Researcher: The target is the universal stress protein UspA from Oxalobacteraceae: MIMYRNILLCYDGTEEGRNALTEGADVALAMKARTHLLAILRSTGADLAVESPGAALLFDDHHGAVRVLREGVDWLKSRRIDAEGQLVFGDPASHIATCARALGSDLIVVGHHHRSRLARWWGEAEDALLLERAPCSILVAIAGTPAKP

The starting minibinder is: QALLFPPKFIIIIIEKEGKKWRPVALFFKDENGNWYPVAENFSREELRELLKNFDEETAEFLIKILFRR

Modelled complex:
Amino acid sequence: MIMYRNILLCYDGTEEGRNALTEGADVALAMKARTHLLAILRSTGADLAVESPGAALLFDDHHGAVRVLREGVDWLKSRRIDAEGQLVFGDPASHIATCARALGSDLIVVGHHHRSRLARWWGEAEDALLLERAPCSILVAIAGTPAKP
Amino acid sequence: QALLFPPKFIIIIIEKEGKKWRPVALFFKDENGNWYPVAENFSREELRELLKNFDEETAEFLIKILFRR
């Protein structure tokens, strides 16, 4: 039986990321694994500027990103998982692989959803790139599409 | 055996062995949060049947990952 002892949970603040975090937390608890949270933000400028009156404050990109990281760490703590968090900006596949190697992770947990504005994060080339670069096993959490005829 | 409830989430664990991947576990999760393991050794056809209630992009993504050469 494969036992995971050092799990990297990847979180991007989206609903898909929260779903993956939830499922990854269940695995971490079941295996009593050491857990590290990687908060990954691709870009906050354009989305923040459109969605919030204060988002044009480029200086607040750091506060929004820190909030995403804290949200993830606090949520894990509420699930009885004391994980250290790390925040990165940029290409998810590169950051995930680098972080997993540095930490000695034996499982990477990520989400997938084709309809997100961030869908290209897991899109054509980026999905393949993570699989090529990952130094260990990957858990992919996939939310079902709401039932449609 | 047909599923009693439509799955809300699919969880796939992919193990890396050198430059190849293989699926080592497939679970689904229902609306109540119950996890049901699926046999680890499934064919492309069996997977396609399990995924027929998911959209085409998700199904193709999973098949691409699981059966990539």
């Amino acid at each position: 039986m494969i036992m995971y002892r050092n799990i990297l949970l990847c979180y991007d603040g989206t609903e898909e990321g929260r779903n993956a975090l939830t499922e990854g937390a269940d695995v971490a608890l079941a295996m009593k694994a050491r857990t590290h949270l990687l908060a990954i933000l691709r870009s906050t400028g354009a989305d923040l500027a459109v969605e919030s009156p204060g988002a044009a404050l480029l200086f607040d990109d750091h506060h929004g990103a820190v909030r995403v990281l804290r949200e993830g760490v606090d949520w894990l703590k509420s699930r009885r998982i004391d994980a250290e968090g790390q925040l990165v900006f940029g290409d998810p596949a590169s950051h995930i692989a680098t972080c997993a190697r540095a930490l000695g992770s034996d499982l990477i947990v990520v989400g997938h959803h084709h309809r997100s504005r961030l869908a290209r994060w897991w899109g054509e080339a980026e999905d393949a790139l993570l699989l090529e670069r990952a130094p260990c096993s990957i858990l992919v959490a996939i939310a079902g599409t709401p039932a449609k005829p | 055996q047909a599923l009693l409830f439509p799955p809300k989430f699919i969880i796939i664990i992919i193990e890396k062995e050198g430059k190849k991947w293989r699926p080592v576990a497939l679970f689904f999760k229902d609306e109540n949060g119950n996890w049901y393991p699926v046999a680890e050794n499934f064919s492309r056809e069996e997977l396609r049947e399990l995924l027929k209630n998911f959209d085409e992009e998700t199904a193709e993504f999973l098949i691409k990952i699981l059966f990539r050469r």

How does it sit?

Modeller: All structures and binding effects here are computed predictions, not measurements. The binder's first strand pairs with the target's strand through backbone hydrogen bonds, from binder Ile10, Ile12 and Ile14 to target Ile142, Val140 and Ile138. On its second strand, Trp21 rests against target Leu131, and Lys29 forms salt bridges with target Glu23 and Asp26. Its second helix meets target Trp122 and Ile142.

Researcher: With that design as the baseline, what does the binder mutation p.Glu15Met do?

Modeller: It ranks lower. Glu15, on the first strand, only grazes target Ile2 and Ser137, and with methionine the binder has no reliable placement. Such light contacts don't explain the loss.

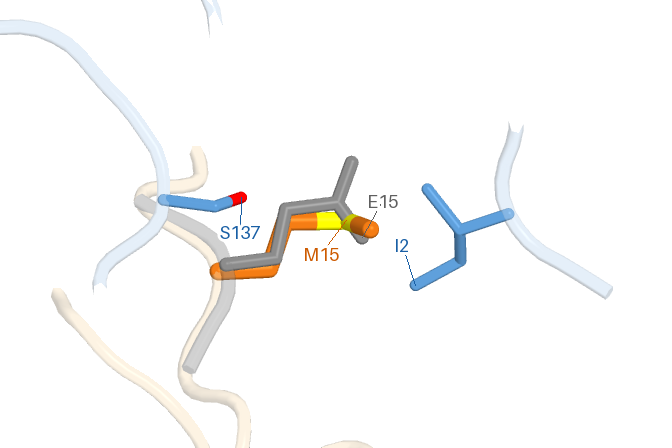
p.Glu15Met beside target Ile2 and Ser137, with the old side chain gray, the new one orange and target residues blue. Here and below, any dashes link polar atoms that lie close in one sampled model; only those that persist from model to model count as bonds in the text.

Researcher: And p.Ile13Val/p.Glu15Gln?

Modeller: Predicted binding is weaker, again without a dependable pose. Binder Ile13 lies against target Tyr4 and Leu139, which the shorter valine may reach less well, but the charge lost at position 15 could also matter.

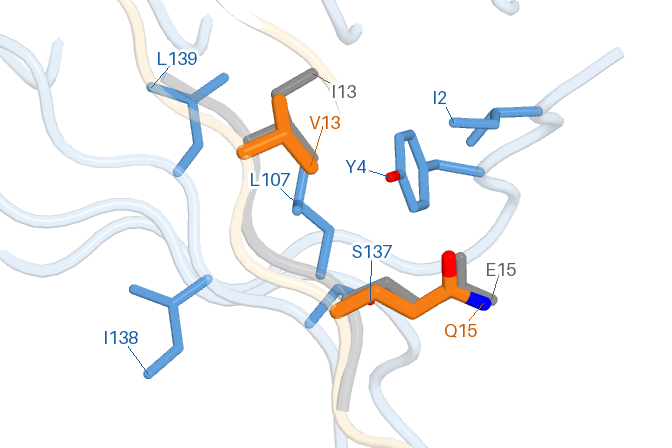
p.Ile13Val/p.Glu15Gln with target Ile2, Tyr4, Ser137 and Leu139.

Researcher: What about p.Ile11Ala/p.Phe54Ala?

Modeller: This variant ranks far higher and becomes the baseline. On the first strand, Ala11 keeps isoleucine's contact with target Leu139 but leaves Glu23, while the loop's Ala54 gives up phenylalanine's contact with target Gly144. Binder Phe9 shifts onto target Ile142, binder Ile10 meets Glu23, and binder Phe27 reaches target Val27. Less bulk may let the sheet settle differently, though neither mutation can be credited alone.

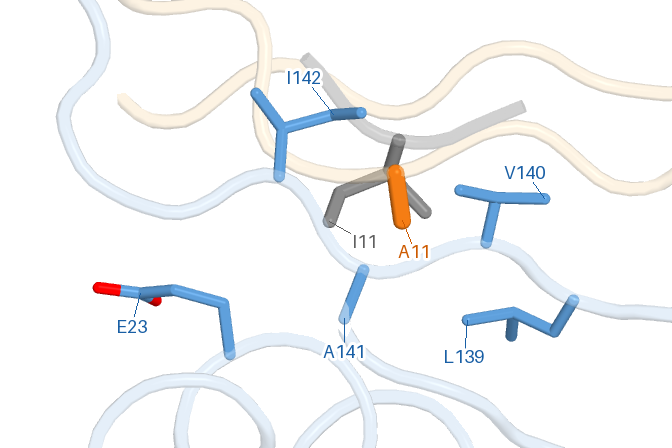
p.Ile11Ala with target Glu23, Leu139 and Val140.

Researcher: How does p.Leu62Glu fare?

Modeller: The predicted effect is strongly negative, and no convincing pose emerges. Leu62, in the second helix, lightly brushes target Ile142. A charge is probably costly in these nonpolar surroundings.

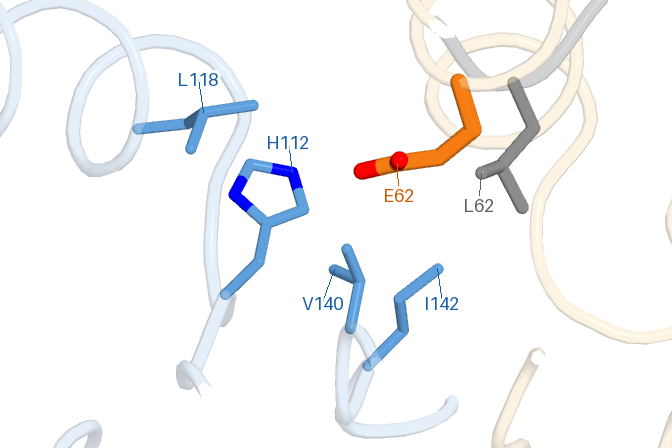
p.Leu62Glu near target His112, Leu118, Val140 and Ile142.

Researcher: What happens with p.Ile10Thr?

Modeller: It is predicted to boost binding, so it is carried forward. Threonine keeps the backbone bond to target Ile142 and hydrogen-bonds to target Glu23, which isoleucine merely leaned on. A hydroxyl plausibly suits that carboxylate better. Binder Ile13 also gains target Leu107, and binder Phe61 gains Leu131.

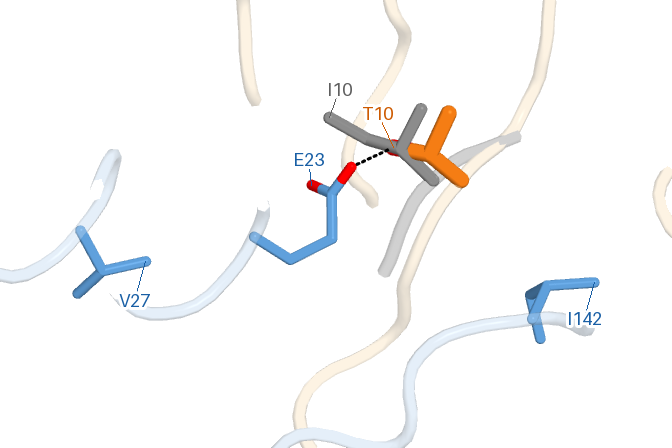
p.Ile10Thr with target Glu23, Val27 and Ile142.

Researcher: And its neighbour, p.Phe9Ile?

Modeller: That ranks lower. The ring lies against target Ile142, whereas the smaller isoleucine hardly reaches it, suggesting lost nonpolar coverage. Binder Thr58 also loses a hydrogen bond to target His112.

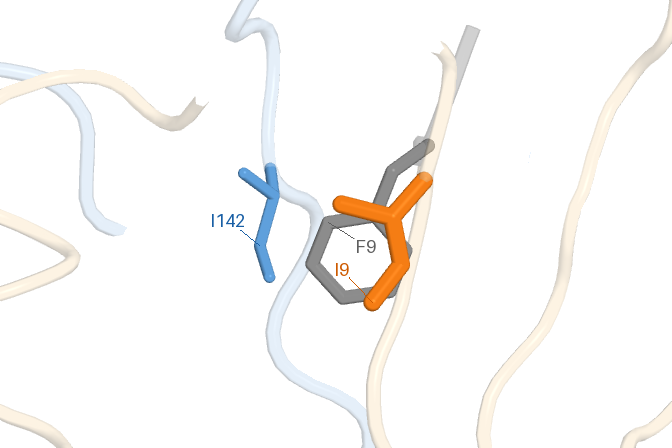
p.Phe9Ile beside target Ile142.

Researcher: What does p.Ala11Pro do?

Modeller: It is predicted to diminish binding sharply. Ala11 nestles against target Glu23 and Leu139, and with proline the pose becomes uncertain. Lacking an amide hydrogen and restricting the backbone, proline probably distorts the pairing strand.

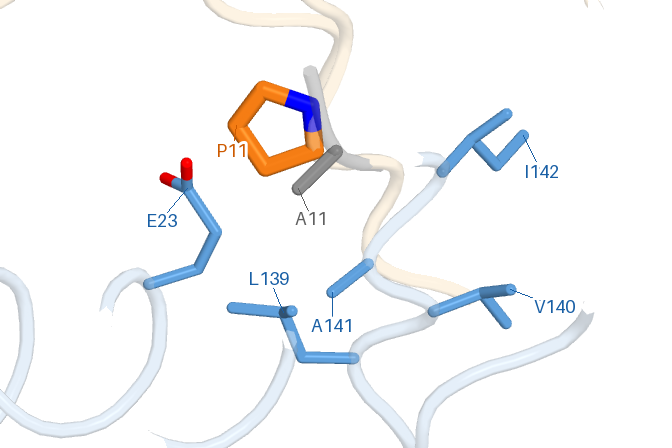
p.Ala11Pro with target Glu23, Leu139 and Val140.

Researcher: How about p.Phe27Leu/p.Phe61Leu?

Modeller: Predicted binding is weaker. On the second strand, Leu27 loses the ring's contact with target Val27 and only skims Leu139. In the second helix, Leu61 keeps target His112 but trades Asp127 and Leu131 for Glu124. Both lose a nonpolar partner, so either could be responsible.

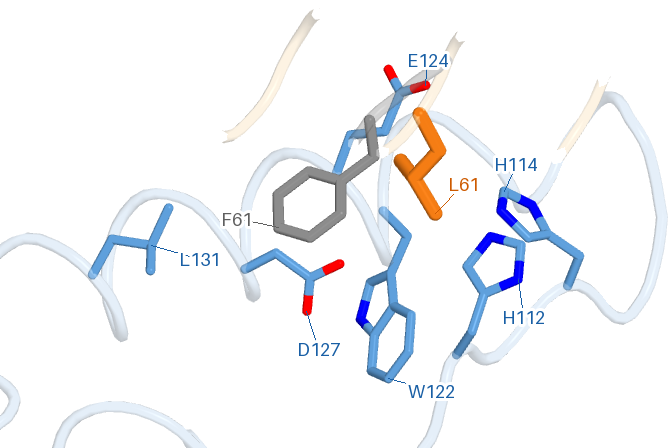
p.Phe61Leu with target His112, Glu124, Asp127 and Leu131.

Researcher: And p.Thr10Asn/p.Ala11Trp?

Modeller: The pair ranks far lower, with no trustworthy pose. Tryptophan may crowd the space alanine occupies beside target Glu23 and Leu139, and asparagine favors strands less than threonine does. Their effects can't be separated.

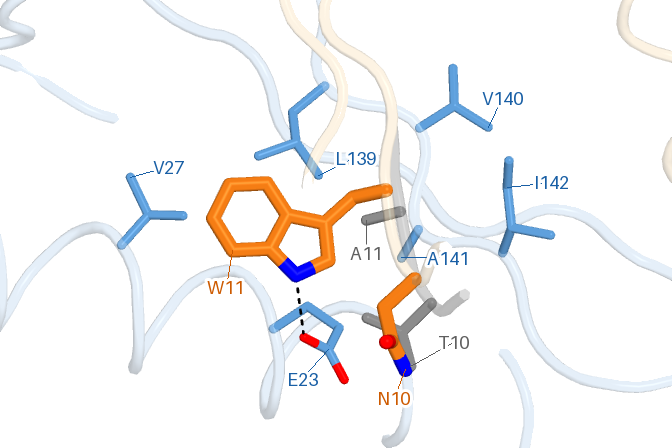
p.Thr10Asn/p.Ala11Trp with target Glu23, Val27, Leu139 and Ile142.

Researcher: What comes of p.Ala25Ile?

Modeller: It is predicted to be beneficial and joins the baseline. Ala25, on the second strand, has no consistent partner, while isoleucine just reaches target Ile2 and Tyr4. Binder Asp55 gains a hydrogen bond to the backbone of target Ala143, although binder Thr58 leaves His112. With contacts so light, isoleucine's preference for strands may contribute.

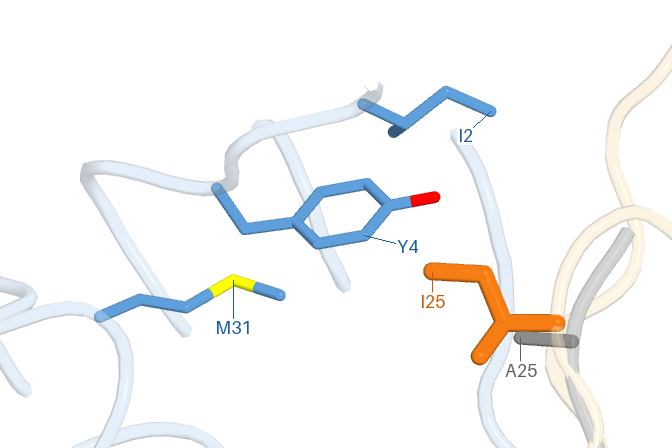
p.Ala25Ile near target Ile2, Tyr4 and Met31.

Researcher: What about p.Trp21Ser?

Modeller: Predicted binding is much weaker, and the binder's placement becomes unreliable. Trp21 covers target Leu131, Ala134 and Ile138, a hydrophobic patch that small, polar serine presumably leaves bare.

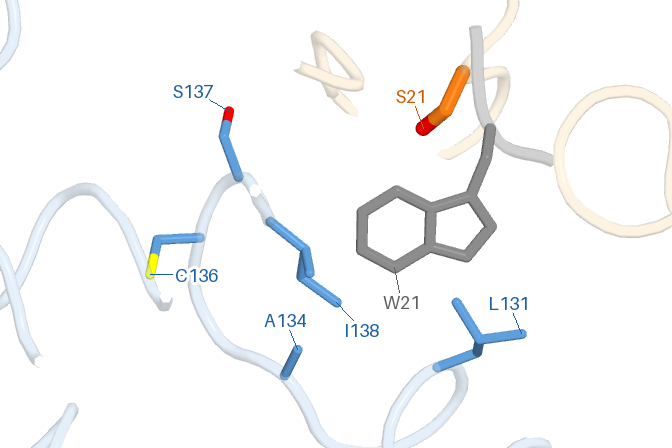
p.Trp21Ser laid onto the baseline's pose, with target Leu131, Ala134 and Ile138.

Researcher: And p.Trp35Leu?

Modeller: It ranks higher, giving a new baseline. On the third strand, tryptophan touches target Asp26, Val27 and Ala30, while leucine keeps only Val27. Binder Lys29 now rests against Asp26, so the smaller residue may make room for it.

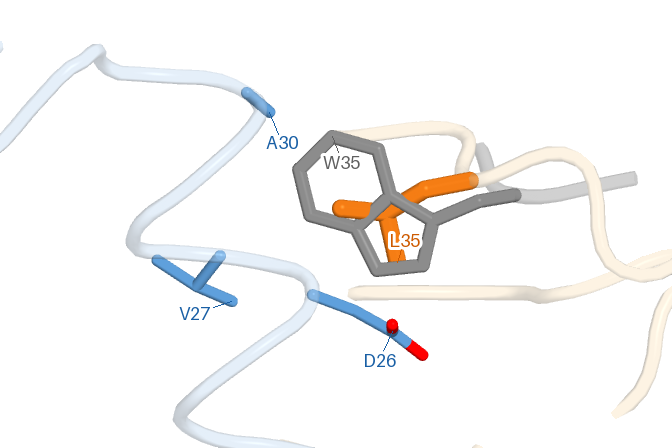
p.Trp35Leu with target Asp26, Val27 and Ala30.

Researcher: How does p.Phe27Trp compare?

Modeller: It is predicted to be strongly deleterious. Phenylalanine contacts target Val27 and Met31, but tryptophan retains only Val27. Despite gains elsewhere, binder Lys29 stops packing against target Asp26, and binder Asp55 loses its bond to Ala143. The larger ring may shift the sheet.

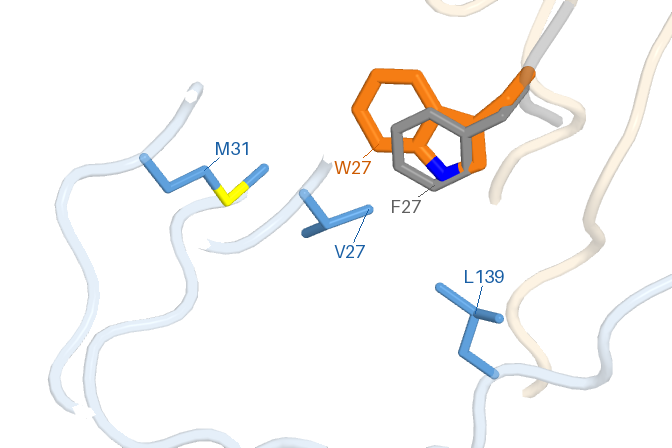
p.Phe27Trp with target Val27, Met31 and Leu139.

Researcher: What does p.Glu57Asp do?

Modeller: It is predicted to be neutral, so the baseline stands. Both acids, in the second helix, lie against target His114. Aspartate adds a hydrogen bond to the backbone of target Arg115, without evident benefit.

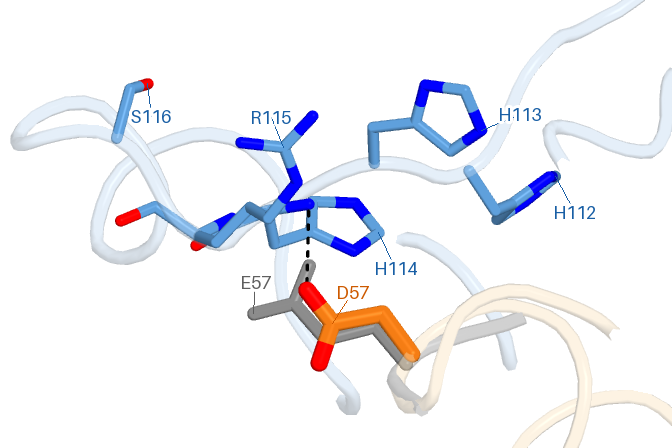
p.Glu57Asp with target His114 and Arg115.

Researcher: And p.Lys16Arg?

Modeller: The ranking is about the same, and lysine stays. From the first strand, it hydrogen-bonds to the backbone of target Leu131 and Glu132; arginine uses Leu131 and Ala134. Either long, basic side chain seems able to serve these carbonyls.

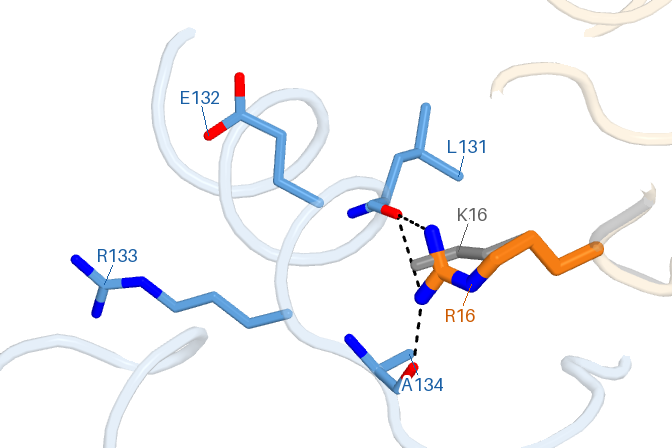
p.Lys16Arg with target Leu131, Glu132 and Ala134.

Researcher: What about p.Lys29Glu/p.Glu57Arg?

Modeller: The predicted effect is negative. Glu29 loses lysine's salt bridges to target Glu23 and Asp26, while Arg57 moves from target His114 to His112. Placing an acid near acids is a likely cause, though neither mutation is isolated.

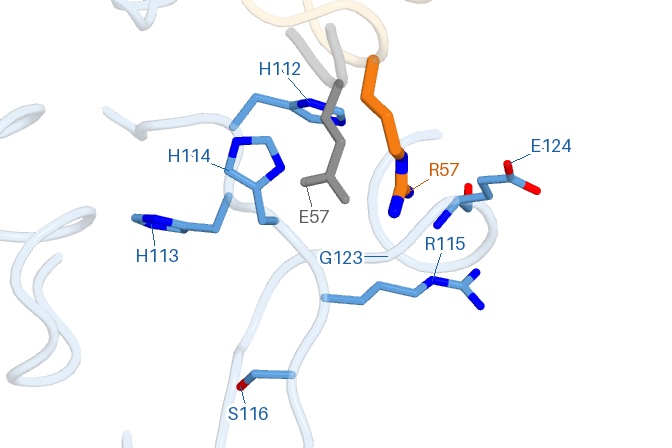
p.Glu57Arg with target His112, His113 and His114.

Researcher: How does p.Leu62Phe fare?

Modeller: It ranks lower. Both residues contact target Val140, but binder Phe61 loses target Leu131 and binder Asp55 loses Ala143. The added bulk may nudge the helix out of place.

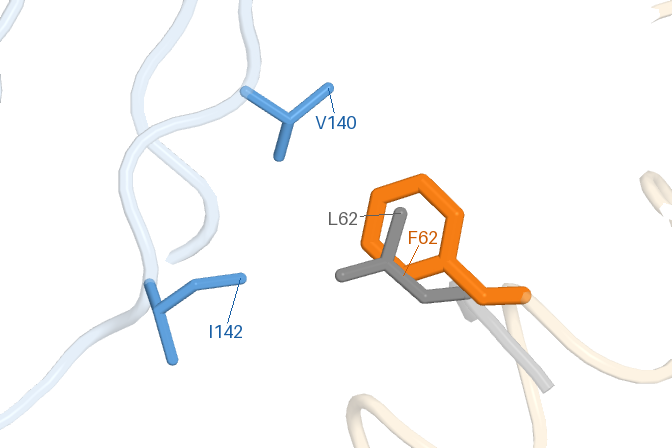
p.Leu62Phe with target Val140 and Ile142.

Researcher: And p.Ala59Arg?

Modeller: Predicted binding is essentially unchanged, and it isn't kept. Neither residue at this helix position makes a lasting target contact.

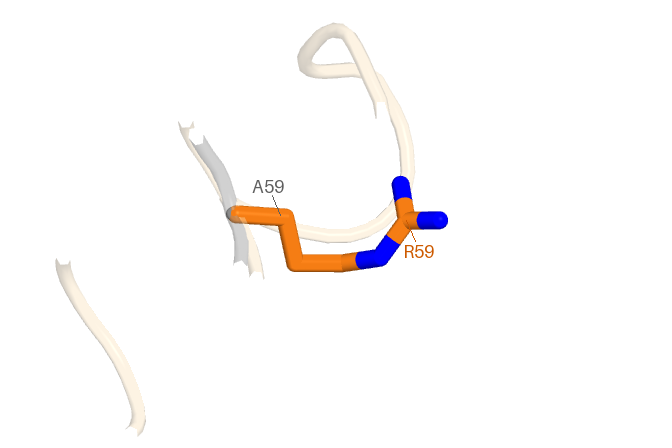
p.Ala59Arg, with no target residue close enough to draw.

Researcher: What happens with p.Glu57Leu?

Modeller: It ranks about level, leaving the baseline in place. Leucine keeps target His114 and adds His113, so the binder's negative charge here appears dispensable.

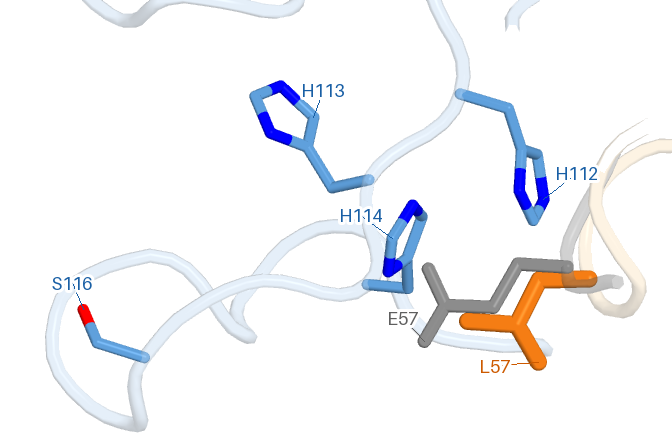
p.Glu57Leu with target His113 and His114.

Researcher: Which design is best overall?

Modeller: The one carrying p.Ile10Thr/p.Ile11Ala/p.Ala25Ile/p.Trp35Leu/p.Phe54Ala, which ranks far higher than the start and has a confidently predicted interface: QALLFPPKFTAIIIEKEGKKWRPVILFFKDENGNLYPVAENFSREELRELLKNADEETAEFLIKILFRR

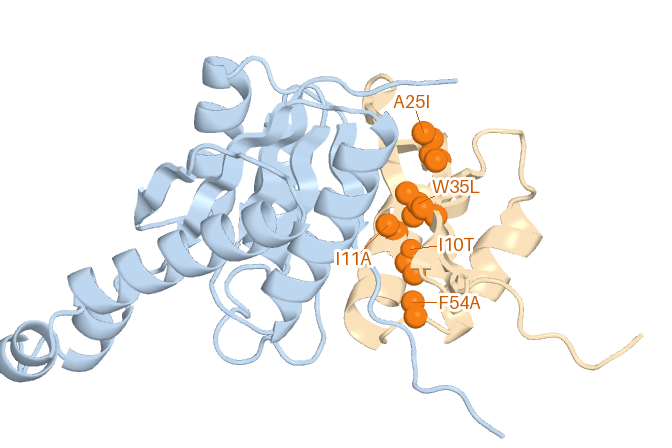
The final complex, with the target pale blue, the binder pale orange and side chains that differ from the start as orange spheres.

Researcher: So what does this target want from a binder?

Modeller: The predictions favor an unbroken strand whose positions 10, 12 and 14 pair with target Ile142, Val140 and Ile138. They prefer threonine to isoleucine at 10, although its bond to target Glu23 doesn't persist in the final model, and alanine at 11, introduced together with alanine at 54.

Around that strand, they favor nonpolar side chains of fitting size: binder Phe9 on target Ile142, Ile13 on Tyr4, Leu107 and Leu139, Trp21 on Leu131, Ala134 and Ile138, Phe27 and Leu35 on Val27, Phe61 on Leu131, and Leu62 on Val140, with isoleucine at 25. Basic residues appear suited to binder position 16, near backbone carbonyls, and 29, facing target Glu23 and Asp26. Binder positions 57 and 59 tolerate the single substitutions tried.

The predictions disfavor proline at 11, methionine at 15, shrinking 9 or 21, tryptophan at 27, and glutamate or phenylalanine at 62. On evidence from paired mutations only, they also caution against bulk at 11 and an acid at 29.